The target is the acetolactate synthase small subunit from Agathobaculum.

Target sequence (residues named without a prefix): MVLEQIMKQLAKLEEVMHVVHLEEDSSCCSELVFVKLHTPDGGVRSDIRQLCDLYGARVVDTQESEIIIELSEVPSRIDAFLDVISNFKILEMSRSGVTAIEK

Starting antibody Fv (heavy chain H: and light chain L:, each numbered sequentially): VH: EVQLQESGPSLVKPSQTLSLTCSVTGDSIEYYSISWIRKFPGNKLEYMGYINSVNYIRYHPSLKSRISITRDTSKNQYYLQLNSVTTEDTATYYCASNNGEVWGAGTTVTVSS VL: DIVLTQSPATLSVTPGDSVSLSCRASQSISSSLHWYQQKSHESPRLLIKYASTLESGIPSRFSGSGSGTDFTLSINSVETEDFGMYFCQQLVSFPYTFGGGTKLEIK

Predicted complex (target, then binder):
């Protein structure tokens, strides 16, 4: 999988998700996800780090062939991110569910 | 090297449940992600949904009430279930890798009385 | 849903001709578009990723261009094995819709 192609897709998804985000309701909401990914080489690891920068996700752990990332965002942006990251080998995922408070 | 093969009935009656299997050879599906896609008569393609390696699943909104995508890593298989079929569900059904690089051969399902 | 409109619906050419196939999106999809070929009785075959990246193993006579809403698949010097259906697919917004296809056929 070539990072350039994923990054182009994510950059455009960010523009679309901005419009969707503006339509969100009378509540503030957020969701937390952790994703553990297989990183067979430094190229894949670098690709994942660049995706994290684009989406505002954090690298929270790095092992020889694994990386754990964390993203906190509105549910629609979490879903969009997971759609793209599903092109990598996902070893494990933990998702908190939505937390919301009225405006 | 990785190969996908769809299997299931070629004829299903209206109101019944269509059940298809995608068998994978050449690698374990433990960390794999697949999509289900169908091609209607007239060459229209529809992306039905996907499942990834941690069972995160997305379904086409128009199918959401009657579709199920699952997998069994011990059998190295993915499954599609479509409930309450009508003649509009007549199509060739494919499983494919999420990146579109590998496709199964397809299986044609006719929904008819 | 994002609608992809492919034109022409059918394109008749002689081997050796160069051709261009069009895919137009109902809203901007940046460069998030794949091109597929499907011959009779075969599965779709990925040709071009993300508008312009040639898939490994695909002949260099295939190329892709475009961004935003207008995309083109070009085939320089069509060969007899190139006849069949061509589909575009957008990858910006789920569900990842396909175009209606262009049939490339021998004149």
């Amino acid at each position: 999988m070539v990072l350039e192609q994923i990054m182009k897709q994510l950059a455009k998804l960010e523009e679309v998700m901005h419009v969707v985000h503006l339509e969100e309701d009378s509540s503030c909401c957020s969701e937390l996800v952790f994703v553990k990914l297989h990183t067979p080489d430094g190229g894949v690891r670098s690709d994942i780090r660049q995706l994290c920068d684009l989406y505002g996700a954090r690298v929270v752990d790095t092992q020889e062939s694994e990386i754990i990332i964390e993203l906190s965002e509105v549910p629609s942006r979490i879903d969009a991110f997971l759609d793209v990251i599903s092109n990598f080998k996902i070893l494990e995922m933990s998702r908190s569910g939505v937390t919301a408070i009225e405006k | 090297e990785v190969q996908l093969q769809e299997s299931g009935p070629s004829l299903v009656k209206p109101s019944q449940t269509l059940s298809l299997t995608c068998s994978v050879t050449g690698d374990s599906i433990e960390y794999y992600s697949i999509s289900w896609i169908r091609k209607f008569p007239g060459n229209k393609l529809e992306y039905m949904g996907y499942i990834n390696s941690v069972n995160y699943i997305r379904y086409h909104p128009s199918l959401k009430s009657r579709i199920s995508i699952t997998r069994d890593t011990s059998k190295n298989q993915y499954y599609l279930q479509l409930n309450s079929v009508t003649t509009e569900d007549t199509a060739t059904y494919y499983c494919a890798s999420n990146n579109g690089e590998v496709w199964g051969a397809g299986t044609t399902v006719t929904v008819s009385s | 849903d994002i609608v992809l409109t492919q034109s022409p619906a059918t394109l008749s050419v002689t081997p050796g001709d160069s051709v261009s196939l069009s895919c137009r999106a109902s809203q901007s999809i940046s460069s998030s578009l794949h091109w597929y070929q499907q011959k009779s009785h075969e599965s779709p075959r990925l040709l071009i990723k993300y508008a312009s990246t040639l898939e490994s193993g695909i002949p260099s006579r295939f190329s892709g261009s475009g961004s935003g809403t207008d995309f083109t698949l070009s085939i320089n010097s069509v060969e007899t094995e190139d006849f069949g259906m061509y589909f575009c697919q957008q990858l910006v917004s789920f569900p990842y819709t396909f175009g209606g296809g262009t049939k490339l056929e021998i004149k």

All structures and binding effects described here were predicted by a model, and none is an experimental result.

Round 1 put asparagine in place of H:Tyr31, in CDR-H1, and the variant ranked lower than the starting design. The tyrosine had rested against Lys89 and Leu91, where a target loop runs into a strand. With asparagine, the complex could not be modelled reliably, so no new contacts could be read. A small amide was probably a poor substitute for a broad ring against those long side chains. The starting design remained the incumbent, the best so far.

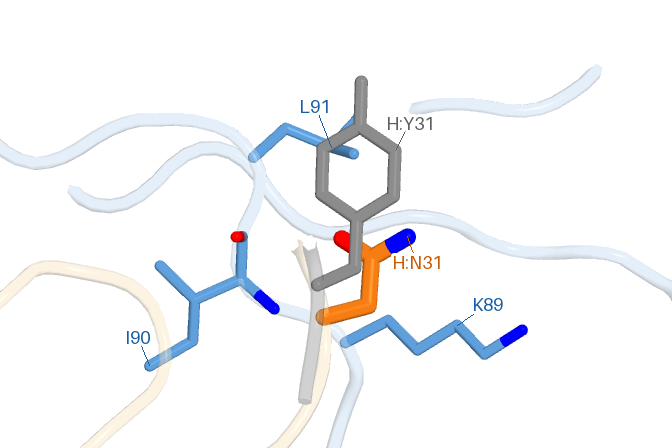
Asparagine in place of H:Tyr31, overlaid on the earlier pose near Lys89 and Leu91, with the old side chain gray, the new one orange and target residues blue. Here and below, any dashes link polar atoms that lie close in one sampled model; the description keeps to bonds found in a majority of the models.

Round 2 tried phenylalanine in place of H:Tyr50, in CDR-H2, and the modelled interface improved. The tyrosine had touched and hydrogen-bonded to the helical residue Asp83, whereas phenylalanine lay against both Asp83 and Ser86. L:Tyr96 also lost a bond to Asp83. Meanwhile H:Tyr56 left Met93, gained packing and a hydrogen bond at Asp83, and shifted its Asp79 bond to the backbone. Removing one hydroxyl may have let the groups crowded around Asp83 settle more comfortably. This variant became the incumbent.

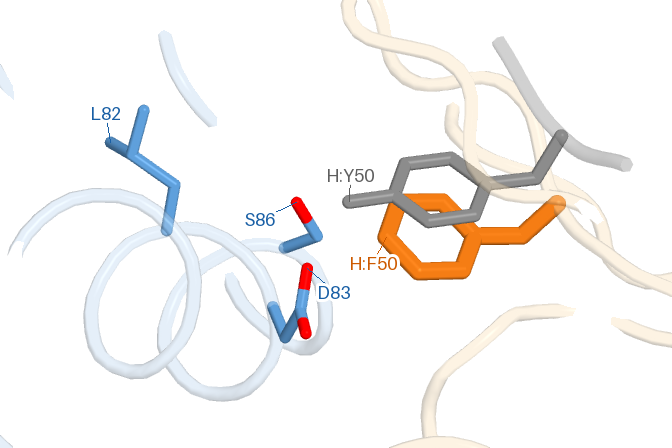
Phenylalanine in place of H:Tyr50, with Leu82, Asp83 and Ser86.

With arginine in place of H:Tyr56, also in CDR-H2, computed binding went down sharply in round 3. The tyrosine had covered Leu82 and Asp83 while bonding to Asp83 and the Asp79 backbone. The arginine variant gave no trustworthy pose and was dropped. Nearby aspartates might seem to invite a positive charge, but the site also contains nonpolar Leu82 and lies near Arg95, either of which could have disfavored it.

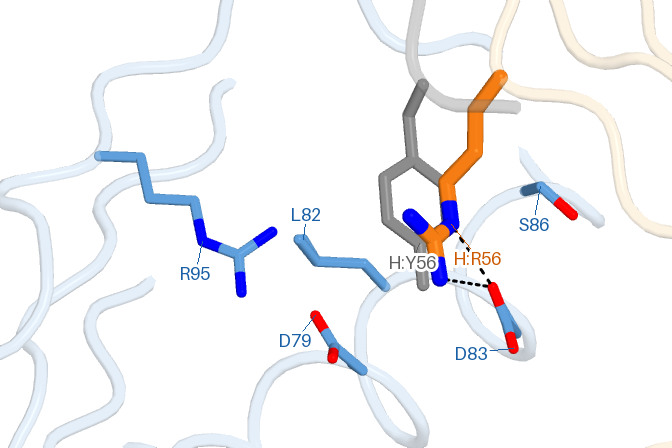
Arginine in place of H:Tyr56, with Asp79, Leu82, Asp83 and Arg95.

Round 4 placed histidine in place of L:Leu91, in CDR-L3, and the design ranked higher. Leucine had made no consistent contact with the target, but histidine formed a hydrogen bond to Asn87, in the loop after the helix. Its ring can donate or accept such bonds, which plausibly suited the asparagine amide. The histidine was carried forward.

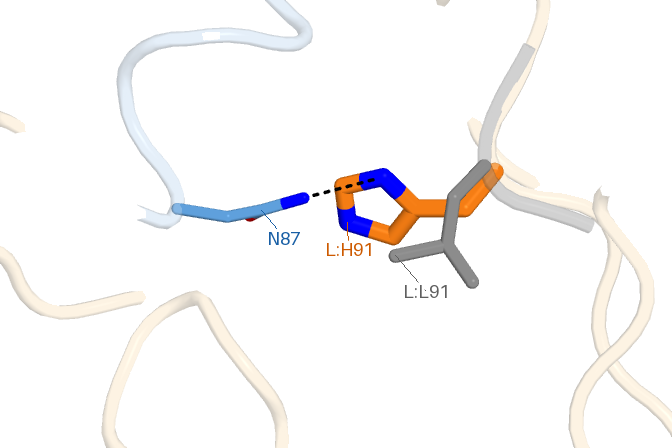
Histidine in place of L:Leu91, with Asn87.

In round 5, methionine in place of H:Tyr31 made the modelled interface deteriorate. Methionine touched Lys89 and Leu91 just as tyrosine had, so the contacts did not explain the loss. Taken with round 1, the result suggested that a flat, rigid ring fitted here better than either a small amide or a flexible nonpolar chain. Tyrosine stayed.

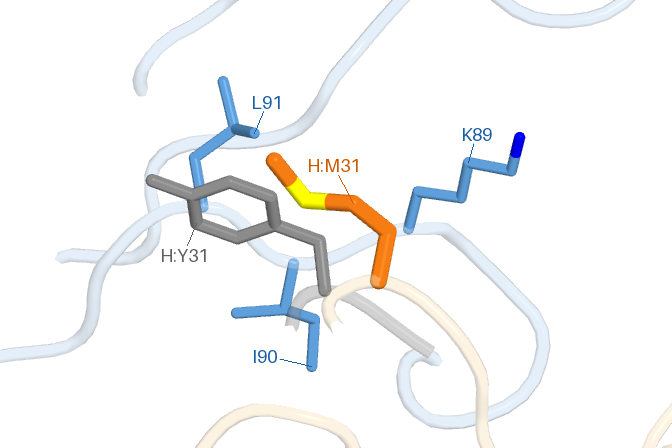
Methionine in place of H:Tyr31, with Lys89, Ile90 and Leu91.

Round 6 combined glutamate in place of H:Val54 (CDR-H2), leucine in place of L:Glu55 (CDR-L2) and phenylalanine in place of L:Tyr96 (CDR-L3). Computed binding went up greatly. The glutamate kept valine's contacts with Glu92 and Met93 but lost Ile90, and L:55 had no stable target contact before or after. At L:96, a hydrogen bond to the Asp83 backbone gave way to packing against Asp83 and Val84. Elsewhere, the H:Asn99 backbone bonded to Asn87, L:Lys49 formed a salt bridge with Asp47, and L:Tyr50 settled against that aspartate.

Losing a hydroxyl beside Asp83 echoed round 2, while a glutamate beside Glu92 was hard to rationalize by charge. No single mutation could be credited, and all three entered the incumbent.

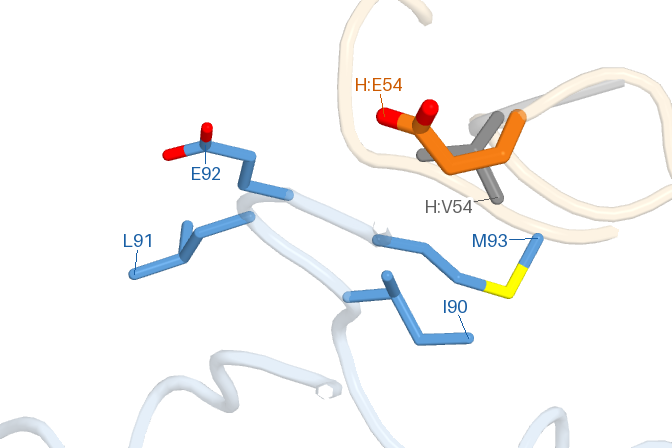
Glutamate in place of H:Val54, with Ile90, Glu92 and Met93.

Glycine in place of L:Tyr50, in CDR-L2, left the ranking essentially unchanged in round 7. The ring's contact with Asp47 disappeared, along with the L:Lys49 salt bridge and a contact between L:His91 and Val84. Since these losses cost nothing evident, the Asp47 patch seemed to contribute little. The incumbent was retained.

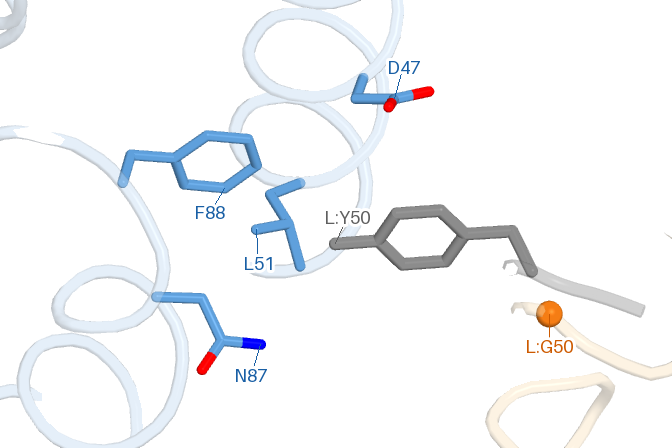
Glycine in place of L:Tyr50, with Asp47, Leu51 and Phe88.

Round 8 altered CDR-H3 with glycine in place of H:Asn98 and leucine in place of H:Asn99, and the modelled interface improved. H:Asn98 had bonded to the Ser86 backbone, whereas glycine only grazed Asn87. At H:99, a backbone hydrogen bond to Asn87 was exchanged for leucine packing against it. H:Tyr32 took over the Lys89 contact from H:Tyr31, H:Asn52 drew against Ser86, and the L:Val92 backbone bonded to Tyr55. A closer overall fit may have outweighed the lost bonds, though the two mutations were not tested separately. Both were carried forward.

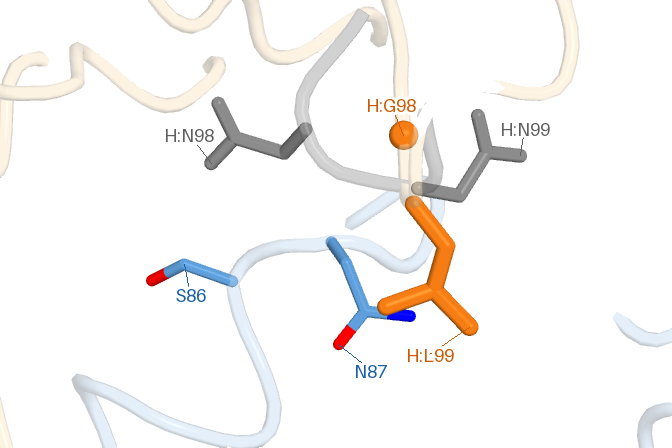
Glycine in place of H:Asn98 and leucine in place of H:Asn99, with Ser86 and Asn87.

Round 9 introduced tyrosine in place of H:Ser33, in CDR-H1, and computed binding went down. Serine had hydrogen-bonded to the Ser86 backbone at the end of the helix, and tyrosine leaned on Asn87 instead. The large ring probably could not position its hydroxyl for so close a partner. Serine was kept.

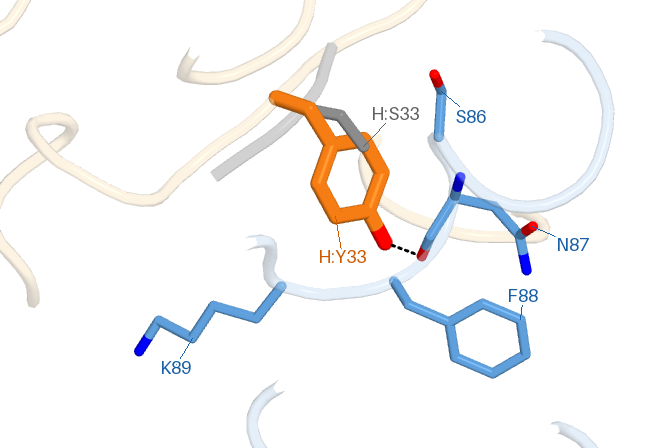
Tyrosine in place of H:Ser33, with Ser86, Asn87 and Lys89.

Round 10 brought together alanine in place of H:Phe50, methionine in place of H:Tyr56 and asparagine in place of the framework residue L:Lys49. The variant ranked far lower and was discarded. Alanine gave up the ring's contacts with Asp83 and Ser86. Methionine kept Leu82 and reached Met93, but lost the interactions with Asp79 and Asp83, while asparagine only brushed Asp47 where lysine had made a salt bridge. L:His91 regained its bond to Asn87, and H:Glu54 left Glu92. Because the salt bridge had been dispensable in round 7, suspicion fell on the two heavy-chain mutations.

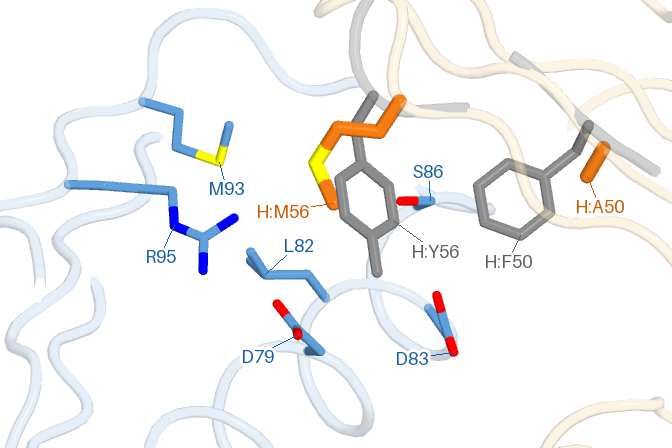
Methionine in place of H:Tyr56 and alanine in place of H:Phe50, with Leu82, Asp83, Ser86 and Met93.

Round 11 tested methionine in place of H:Tyr56 alone, and computed binding held about level. Methionine again traded the tyrosine's hydrogen bonds for nonpolar contact with Leu82 and Met93. H:Glu54 moved from Glu92 to Ile90, and L:Ser30 met Leu54. This position evidently accepted an uncharged side chain able to cover Leu82, even without hydrogen bonds. By inference, the missing H:Phe50 ring was the likeliest cause of the drop in round 10, although the mutations may have compounded one another. The incumbent kept its tyrosine.

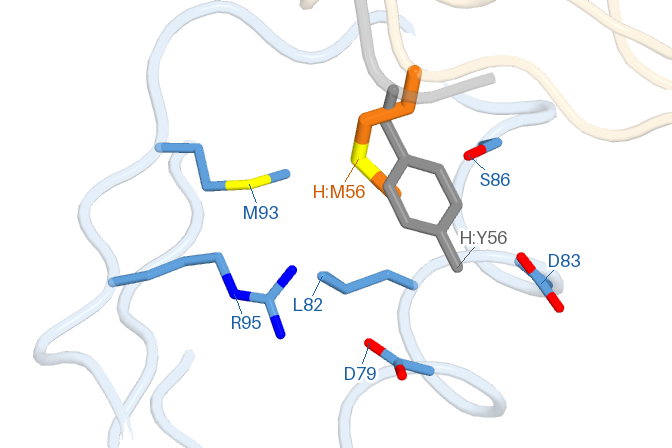
Methionine in place of H:Tyr56, with Asp79, Leu82, Asp83 and Met93.

In round 12, aspartate in place of H:Ser33, aspartate in place of H:Leu99 and lysine in place of L:Tyr50 made the modelled interface deteriorate severely. The original residues had engaged the Ser86 backbone, Asn87 and Asp47, respectively, and the variant yielded no dependable pose to compare. Burying a charge without a partner is costly, and a carboxylate would not pair well with a backbone carbonyl. The aspartates were therefore plausible culprits, but neither was isolated. None of the three was kept.

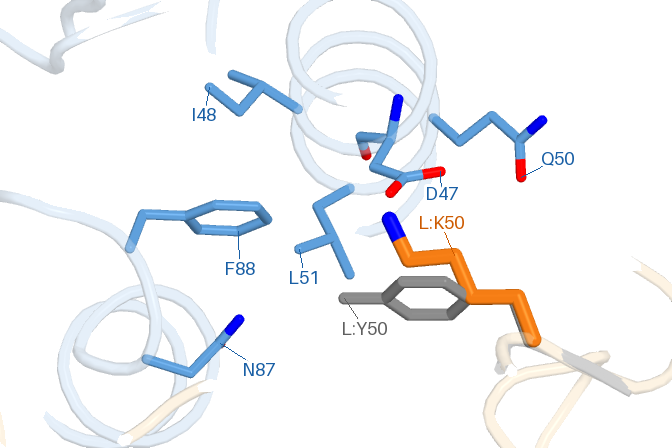
Lysine in place of L:Tyr50, overlaid on the earlier pose near Asp47, Gln50 and Leu51.

Proline in place of L:Phe96 ranked lower in round 13. Phenylalanine had covered Asp83 and Val84, whereas proline made no lasting contact. H:Tyr56 also lost its packing on Asp83, and L:His91 came away from Val84 and Asn87. The aromatic ring seemed to support its neighbors as well as meet the helix itself, and it was retained.

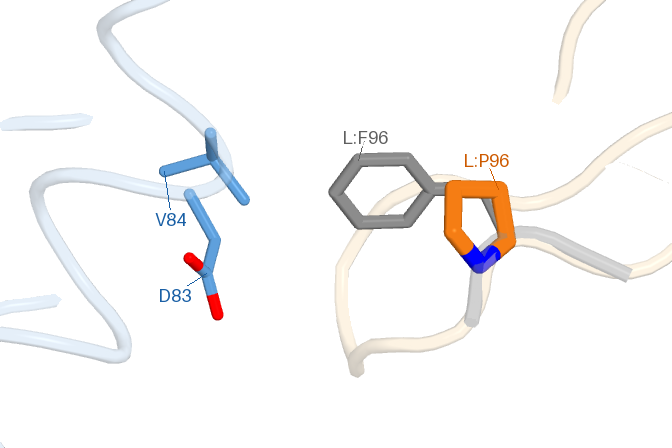
Proline in place of L:Phe96, with Asp83 and Val84.

Round 14 paired arginine in place of H:Ser53, in CDR-H2, with glutamate in place of H:Gly98, and computed binding went down steeply. Serine's hydrogen bond to the Ile90 backbone vanished, and arginine merely skimmed Ile90, Leu91 and Glu92, forming no salt bridge. The glutamate, like glycine, hardly reached Asn87, and H:Glu54 lost Glu92. The broken backbone bond was the most visible explanation, though the added charge at H:98 could also have mattered. The pair was rejected.

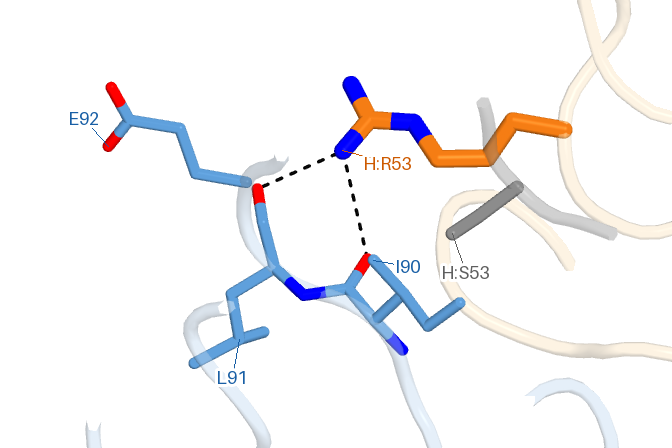
Arginine in place of H:Ser53, with Ile90, Leu91 and Glu92.

For round 15, arginine in place of L:Ser30 (CDR-L1) and isoleucine in place of L:Phe94 (CDR-L3) made no appreciable difference to the ranking. Arginine lay against Leu54, which serine had only grazed, while isoleucine kept little of phenylalanine's contact with Asp83. The L:Val92 backbone bond to Tyr55 was also lost. Either gains and losses cancelled or these contacts mattered little, and the incumbent stood.

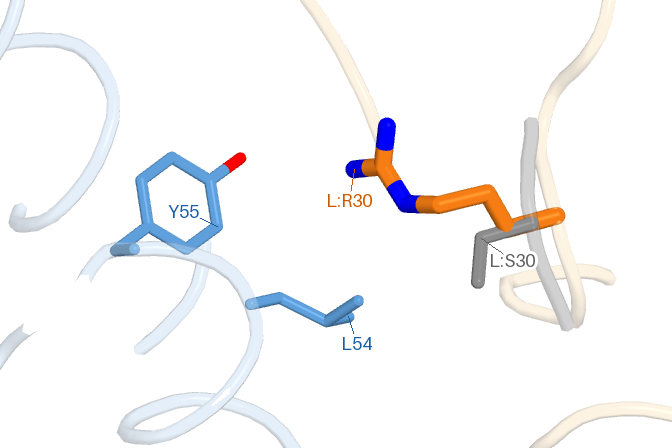
Arginine in place of L:Ser30, with Leu54 and Tyr55.

With methionine in place of H:Ser53, round 16 ranked far lower. Methionine touched Ile90 but could not reproduce the hydroxyl's bond to its backbone. H:Asn52 lost its packing on Ser86 and H:Glu54 left Glu92, although H:Tyr31 recovered Lys89. This single mutation strengthened the lesson of round 14: the site appeared to need a small hydrogen-bonding side chain, with bulk disturbing the neighboring CDR-H2 contacts. Serine remained.

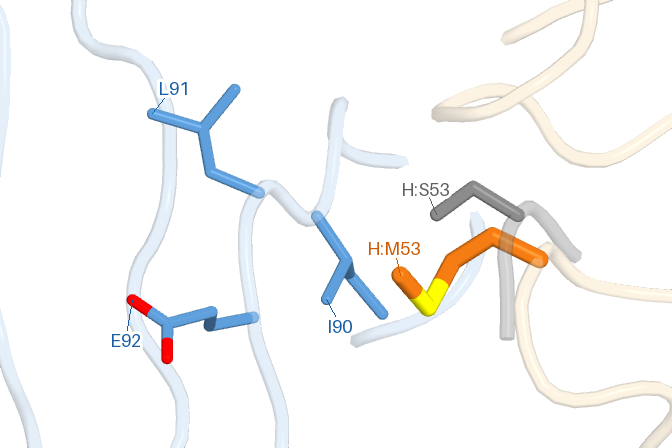
Methionine in place of H:Ser53, with Ile90, Leu91 and Glu92.

Round 17 used serine in place of H:Asn52 and tryptophan in place of H:Glu54, both in CDR-H2, and the modelled interface deteriorated greatly. Asparagine had touched and hydrogen-bonded to Ser86, which the shorter serine scarcely reached. Tryptophan spread across Leu82, Ser86, Ile90 and Met93, where glutamate had met Glu92 and Met93. H:Tyr31 regained Lys89, but the bonds from H:Ser53 and H:Tyr56 to the target backbone both broke. The large ring may have pushed the loop out of position, though its effect could not be separated from the loss of asparagine. Neither mutation was adopted.

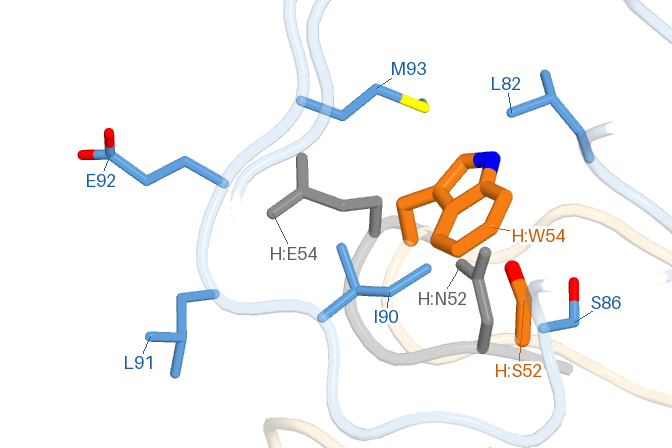
Tryptophan in place of H:Glu54 and serine in place of H:Asn52, with Leu82, Ser86, Ile90 and Met93.

The best design overall was the incumbent from round 8, which ranked far higher than the start and had a confidently predicted interface. Its new residues were H:Phe50, H:Glu54, H:Gly98, H:Leu99, L:Leu55, L:His91 and L:Phe96.

Final sequence: VH: EVQLQESGPSLVKPSQTLSLTCSVTGDSIEYYSISWIRKFPGNKLEYMGFINSENYIRYHPSLKSRISITRDTSKNQYYLQLNSVTTEDTATYYCASGLGEVWGAGTTVTVSS VL: DIVLTQSPATLSVTPGDSVSLSCRASQSISSSLHWYQQKSHESPRLLIKYASTLLSGIPSRFSGSGSGTDFTLSINSVETEDFGMYFCQQHVSFPFTFGGGTKLEIK

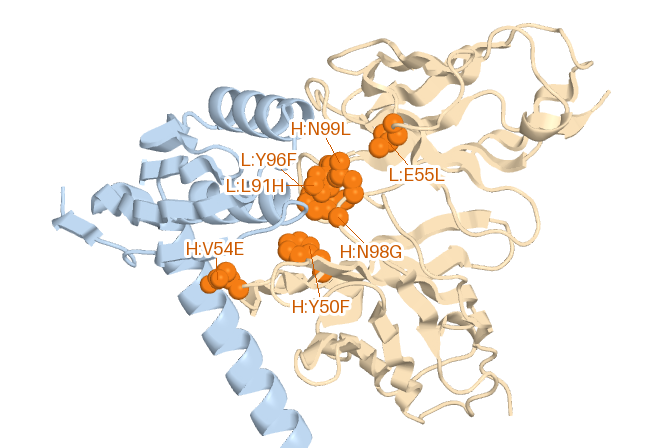
The final complex, with the target pale blue, the binder pale orange and side chains that differ from the start as orange spheres.

The predictions favored a binder centered on the helix, loop and strand from Asp79 to Met93. Around Asp83, Val84 and Ser86, they favored phenylalanine rings at H:50 and L:96, with H:Arg58 supplying a salt bridge to Asp83. Leu82 was best covered by an uncharged side chain at H:56, either tyrosine or methionine. Small hydroxyls at H:33 and H:53 suited the backbone of Ser86 and Ile90, with H:Asn52 bonding to Ser86 between them. Asn87 was well served by histidine at L:91 and by the H:Gly98 and H:Leu99 pair, and the Lys89 and Leu91 patch preferred tyrosine at H:31. Contacts with Asp47, Leu54 and Tyr55 appeared more negotiable.

The predictions disfavored bulk at H:33 or H:53, arginine at H:56, and removal of the rings that met the helix. Less certainly, because they came only in combinations, they also argued against acidic residues facing Ser86 and Asn87, and against tryptophan at H:54 with a shortened H:52.